The target was a VRR-NUC domain-containing protein from Bacilli: MAGPEKKIEDKIKKYLDSLGAYYLKVHGSMYQPSGTPDILACVNGRFIGIEVKRPDGKGRESALQKSKIKKIRSAGGVAFFAKSVEEVSAMLKHENVI

The starting antibody Fv, with its heavy chain (HC) and light chain (LC) each numbered sequentially: VH: QVQLVQSGAEVKKPGASVKVSCKASGYTFTSSNIHWVRQAPGQGLEWMGYINPRSGNTKYAQNFQDRVTMTRDTSISTAYMELSRLRSDDTAVYYCARRGLKEEDYRIEYYWGQGTTVTVSS VL: DIVMSQSPSSLSASVGDRVTITCKSSQSLYLSQYEKNALAWYQQKPGKSPKLLIYWASTRASGVPDRFSGSGSGTDFTLTISSLQPEDFATYYCQQYYAYYTFGQGTKLEIK

All structures and binding outcomes described here were predicted by computation, not measured.

## Candidate 1

HC E103S/LC Q33F gave a predicted gain over the starting design. In CDR-L1, LC Q33 had rested against target F80 and M91 and hydrogen-bonded to the F81 backbone. Phenylalanine gave up that bond but covered a wider, mostly hydrophobic patch: target I69, R73, F80, F81 and M91. In CDR-H3, HC E103S removed a salt bridge to target R73. The ring's packing may have outweighed the lost polar contacts. Both replacements were kept in the reference, the best design so far and the basis for the next candidate.

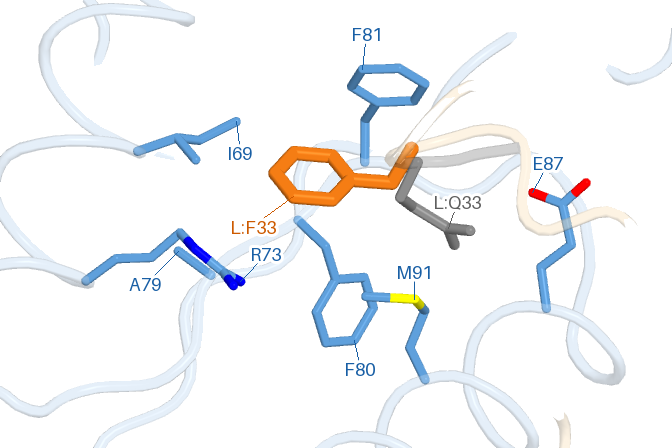
LC Q33F, with the old side chain gray, the new one orange, and target residues including I69, R73, F80, F81 and M91 blue. In every panel, a dashed line is a polar contact in that particular model; some don't hold up in repeat predictions, and the text doesn't count them.

## Candidate 2

LC F33S/Y100L brought a large predicted loss. Serine at LC 33 still met target F80, F81 and M91 and bonded to the F81 backbone, but no longer reached I69 or R73. In CDR-L3, LC L100 only grazed target K93, against which the tyrosine had packed. LC Y98 also lost target A90. New HC contacts elsewhere apparently could not make up for the reduced packing, and the reference stayed.

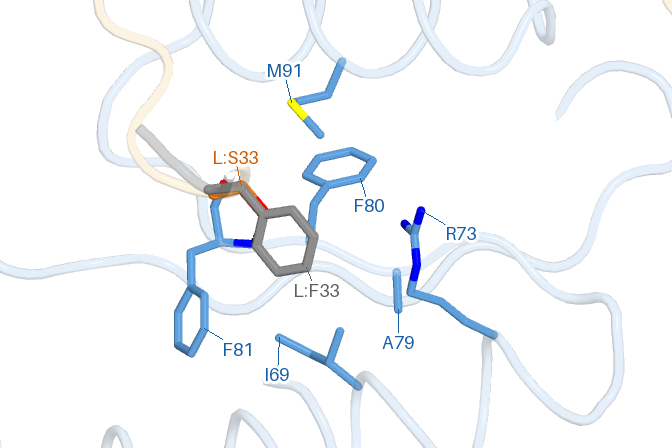
LC F33S beside target I69, R73, F80, F81 and M91.

## Candidate 3

With HC Y106F/LC Y100R, predicted binding was essentially unchanged. HC 106, in CDR-H3, lost a faint contact with target R73, and arginine at LC 100 left target K93, a residue of like charge. A hydrogen bond to target H94 disappeared at HC R99 while another appeared at the LC Y98 backbone. Neither replaced tyrosine seemed indispensable, but the pair was not adopted.

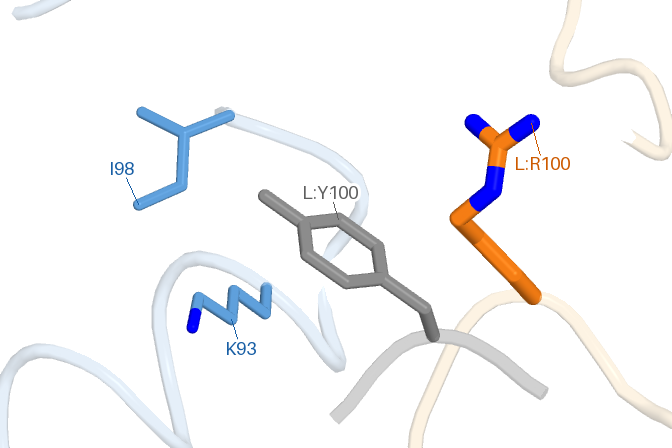
LC Y100R with target K93 and I98.

## Candidate 4

HC R99K/G100V, both in CDR-H3, produced no clear predicted gain or loss. HC R99 had hydrogen-bonded to the backbone of target H94, which lysine only brushed. Neither glycine nor valine at HC 100 engaged the target consistently. The arginine's bond therefore looked dispensable in this setting, and the reference was retained.

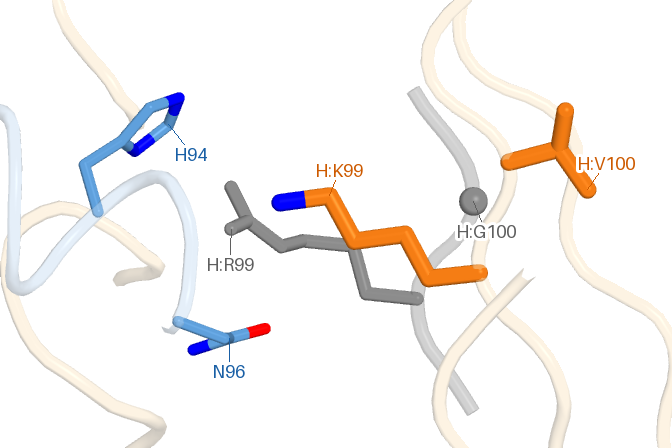
HC R99K/G100V with target H94 and N96.

## Candidate 5

A predicted loss followed from HC Y106F/LC F33Q. Restoring glutamine shrank the footprint of LC 33 to target F80 and M91, and neighboring LC S32 lost its hydrogen bond to target E87. HC 106 stayed in marginal contact with target R73. Because HC Y106F had been part of a neutral pair in candidate 3, removal of the LC ring was the likelier cause. Neither replacement was kept.

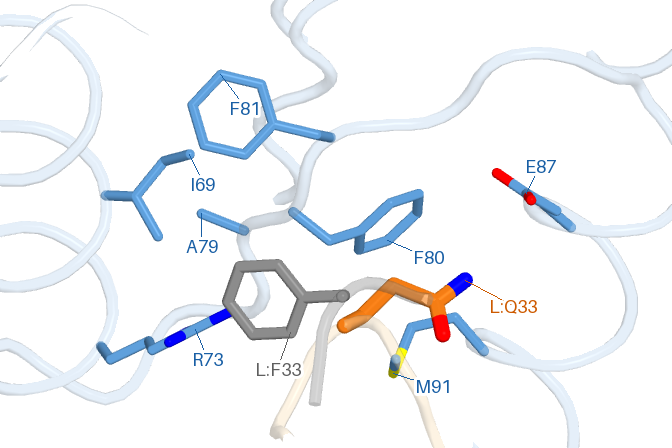
LC F33Q among target I69, R73, F80, F81, E87 and M91.

## Candidate 6

LC L31Y/Y98I led to a large predicted loss and was discarded. In the reference, LC L31 lay against target H94 and LC Y98 against target A90, about one helical turn apart. The altered antibody could not be placed reliably on the target, so there were no new contacts to explain the result or single out either replacement.

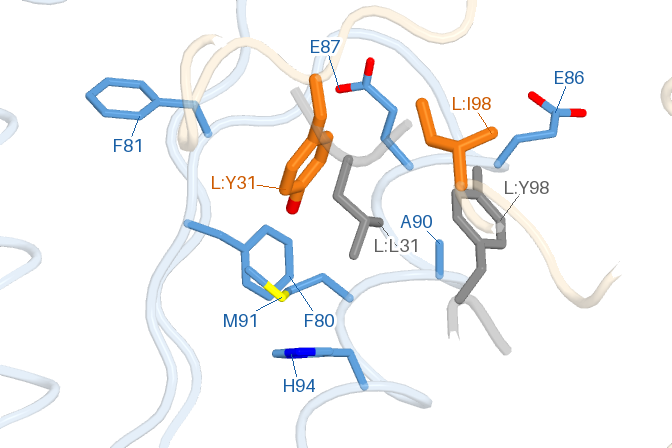
LC L31Y/Y98I with target residues including E87, A90, M91 and H94.

## Candidate 7

HC Y106D/LC F33Q registered a predicted loss against the reference. Aspartate at HC 106 formed no salt bridge with target R73, which the tyrosine had skimmed. Glutamine at LC 33 recovered its bond to the target F81 backbone this time, yet again packed only against F80 and M91. Together with candidate 5, this suggested that the bond was a poor substitute for broad aromatic contact. The reference stood.

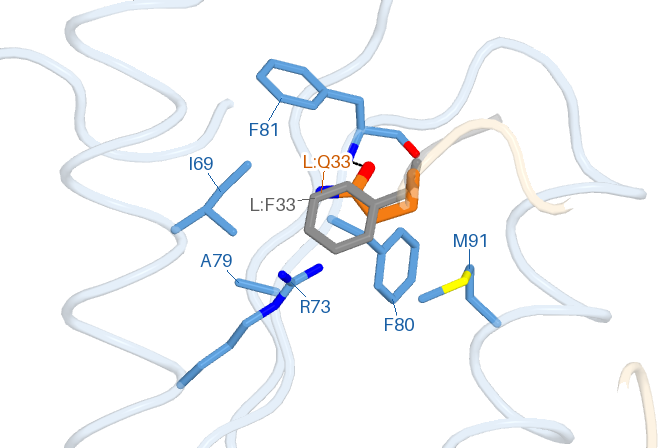
LC F33Q near target I69, R73, F80, F81 and M91.

## Candidate 8

For LC S32I/Y34L, the result was a predicted loss. Isoleucine at LC 32 touched target E87 but lacked the hydroxyl that had bonded to it. LC Y34 had hydrogen-bonded to target R73 and E95 while leaning on M91 and H94; leucine retained only the M91 contact. These CDR-L1 positions faced charged groups, which probably suited polar side chains better. Both replacements were dropped, with their separate costs unknown.

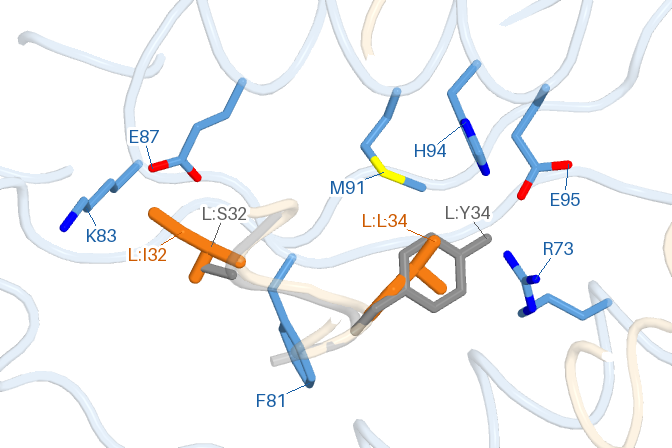
LC S32I/Y34L with target R73, E87, M91, H94 and E95.

## Candidate 9

HC R99Q/LC Y98M came out as a predicted loss and was set aside. Glutamine at HC 99 lost the bond to the target H94 backbone and found no lasting partner. LC M98 exchanged the tyrosine's packing against target A90 for a backbone-to-backbone bond with H94. Since candidate 4 had tolerated losing the HC R99 bond, the missing LC ring or the missing positive charge at HC 99 seemed more plausible causes.

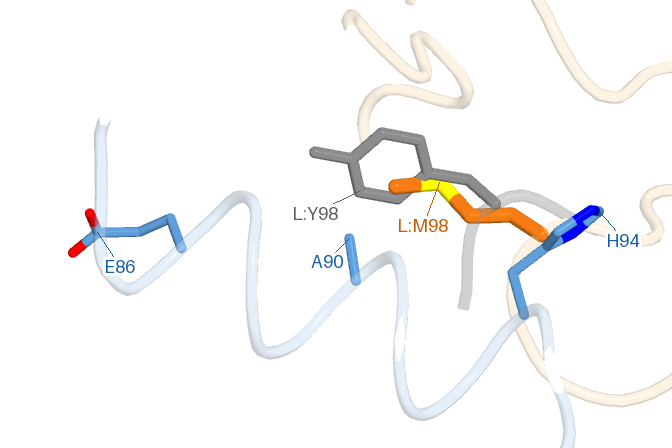
LC Y98M beside target E86, A90 and H94.

## Candidate 10

LC S32T/Y97K yielded a predicted gain. Threonine at LC 32 preserved the hydrogen bond to target E87, unlike the earlier isoleucine. In CDR-L3, LC K97 lost the ring's packing against target H94 but still bonded to it through its own backbone. Elsewhere, HC N57 gained a bond to the target N44 backbone and HC S103 settled against target H94. The contacts at the replaced positions did not explain the gain, though a small shift of the interface might have. Both replacements entered the reference.

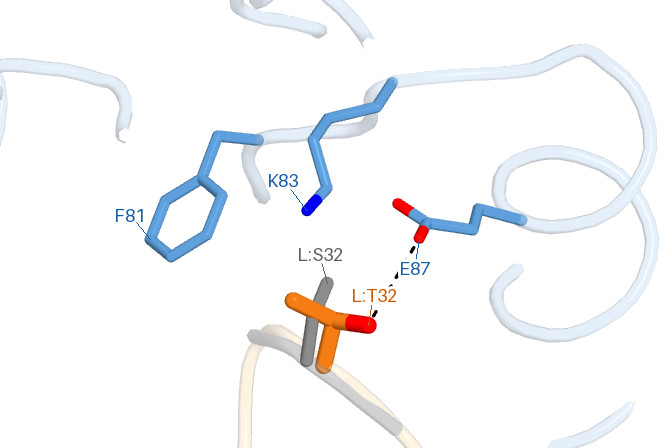
LC S32T with target F81, K83 and E87.

## Candidate 11

HC N33S/N57Y delivered a predicted gain and became the reference. In CDR-H1, serine at HC 33 hydrogen-bonded to target N96 as asparagine had. In CDR-H2, tyrosine at HC 57 traded the bond to the target N44 backbone for packing against both N44 and I98. A ring spanning these loop residues plausibly buried more surface, although its effect was not separated from the serine's.

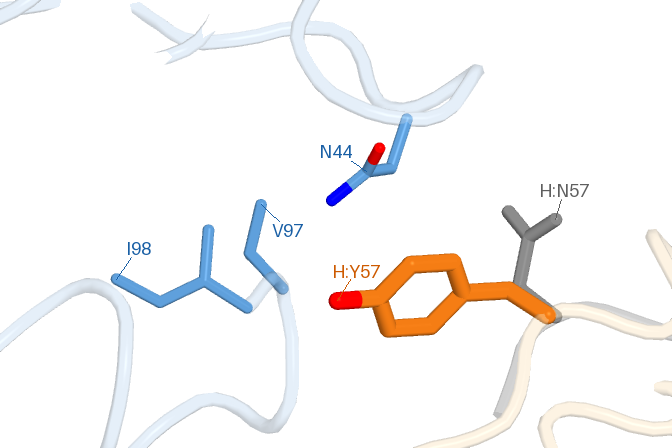
HC N57Y beside target N44, V97 and I98.

## Candidate 12

HC Y57I/R107L resulted in a predicted loss, leaving the reference in place. Isoleucine at HC 57 still touched target N44 but fell short of I98, consistent with a benefit from the tyrosine's reach. HC 107, in CDR-H3, had no stable target contact as either arginine or leucine, but an indirect effect on loop shape or charge remained possible.

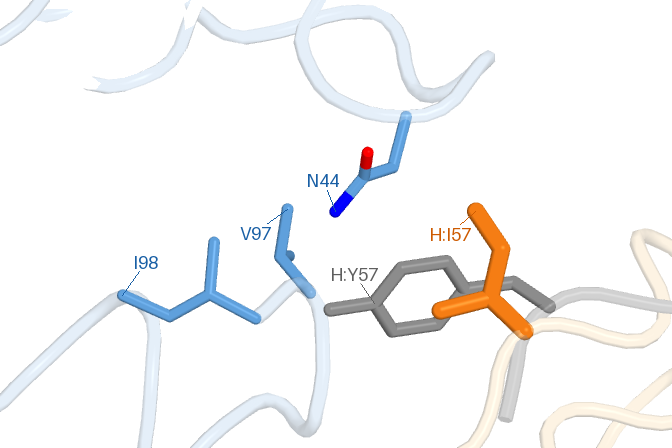
HC Y57I with target N44, V97 and I98.

## Candidate 13

A large predicted loss came with HC H35N/LC Y34R. HC H35, in CDR-H1, had hydrogen-bonded to target N96, which asparagine scarcely reached. Arginine at LC 34 formed a salt bridge with target E95, as did HC R99. However, it gave up the tyrosine's packing against target R73 and M91 and put a positive charge beside R73. Repulsion and lost contacts probably outweighed the salt bridges, and the pair was rejected.

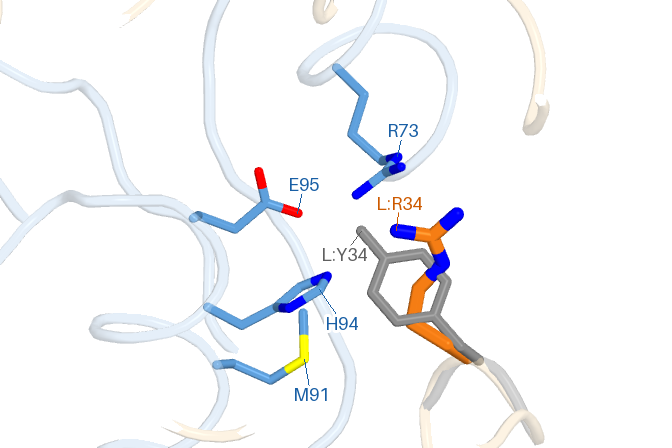
LC Y34R among target R73, M91, H94 and E95.

## Candidate 14

HC K102Y/LC F33Y left predicted binding about level with the reference. Tyrosine at LC 33 covered the same target patch as phenylalanine, suggesting that the ring mattered and the hydroxyl added little. In CDR-H3, HC 102 swapped a bond to the target S74 backbone for packing against H94. Other new contacts, including a salt bridge from HC R99 to target E95, brought no net advantage, and neither replacement was carried forward.

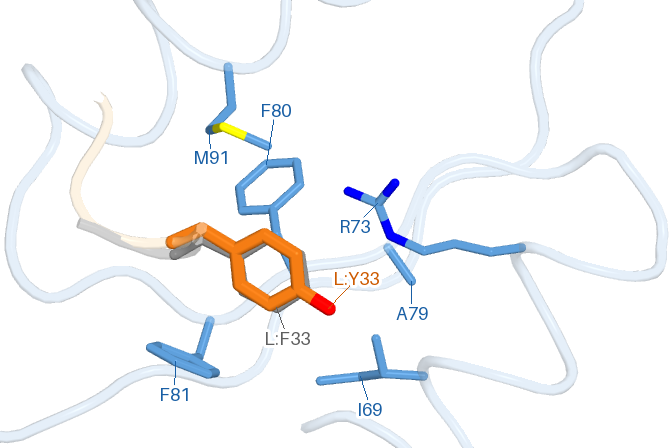
LC F33Y beside target I69, R73, F80, F81 and M91.

## Candidate 15

HC R99W/LC Y34W incurred a large predicted loss. In the reference, HC R99 bonded to the target H94 backbone, while LC Y34 engaged target R73, M91 and E95. No trustworthy arrangement of the complex emerged with the tryptophans. Their bulk may have crowded this helical surface, but no contacts were available to confirm it.

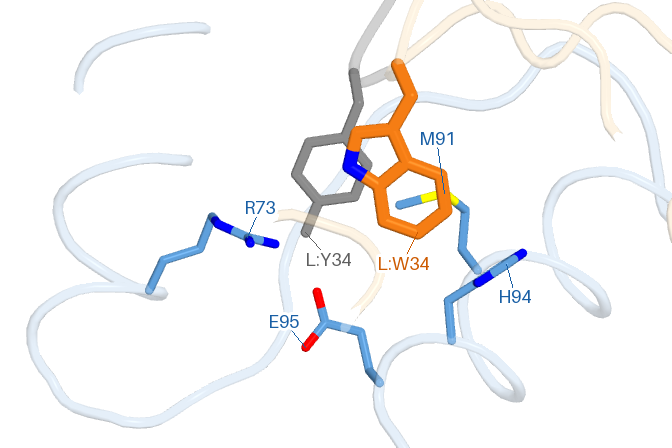
LC Y34W with target R73, M91, H94 and E95.

## The final design and the target's preferences

Candidate 11 was the best overall, with a large predicted gain over the start and a confidently modelled interface. It carried HC N33S/N57Y/E103S and LC S32T/Q33F/Y97K.

Its sequence: VH: QVQLVQSGAEVKKPGASVKVSCKASGYTFTSSSIHWVRQAPGQGLEWMGYINPRSGYTKYAQNFQDRVTMTRDTSISTAYMELSRLRSDDTAVYYCARRGLKSEDYRIEYYWGQGTTVTVSS VL: DIVMSQSPSSLSASVGDRVTITCKSSQSLYLTFYEKNALAWYQQKPGKSPKLLIYWASTRASGVPDRFSGSGSGTDFTLTISSLQPEDFATYYCQQKYAYYTFGQGTKLEIK

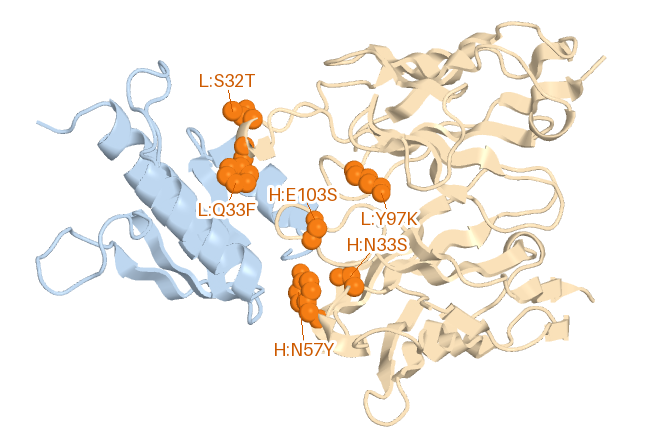
The whole final complex, with the target pale blue, the binder pale orange and side chains that differ from the start as orange spheres.

The predictions favored a CDR-L1 that combined aromatic packing with well-placed hydroxyls. LC 33 did best as phenylalanine or tyrosine, covering target I69, R73, F80, F81 and M91. Tyrosine suited LC 34, where it could bond to oppositely charged target R73 and E95, and a small hydroxyl side chain suited LC 32, facing target E87. Along the same target helix, LC L31, Y98, A99 and Y100 supplied packing against H94, A90 and K93, while LC 97 bonded through its backbone and did not need a ring.

Against the target's loops, the predictions favored tyrosine at HC 57, spanning target N44 and I98, with HC S33, H35 and Y50 hydrogen-bonding to target N96. HC 99 accepted arginine or lysine.

They disfavored small or polar nonaromatic residues at LC 33, aliphatic residues at LC 32 and 34, positive charge at LC 34 beside target R73, tryptophans at HC 99 and LC 34, and replacement of LC Y98. Because every candidate changed two positions, these preferences remained inferences, with the aromatic ring at LC 33 the best supported.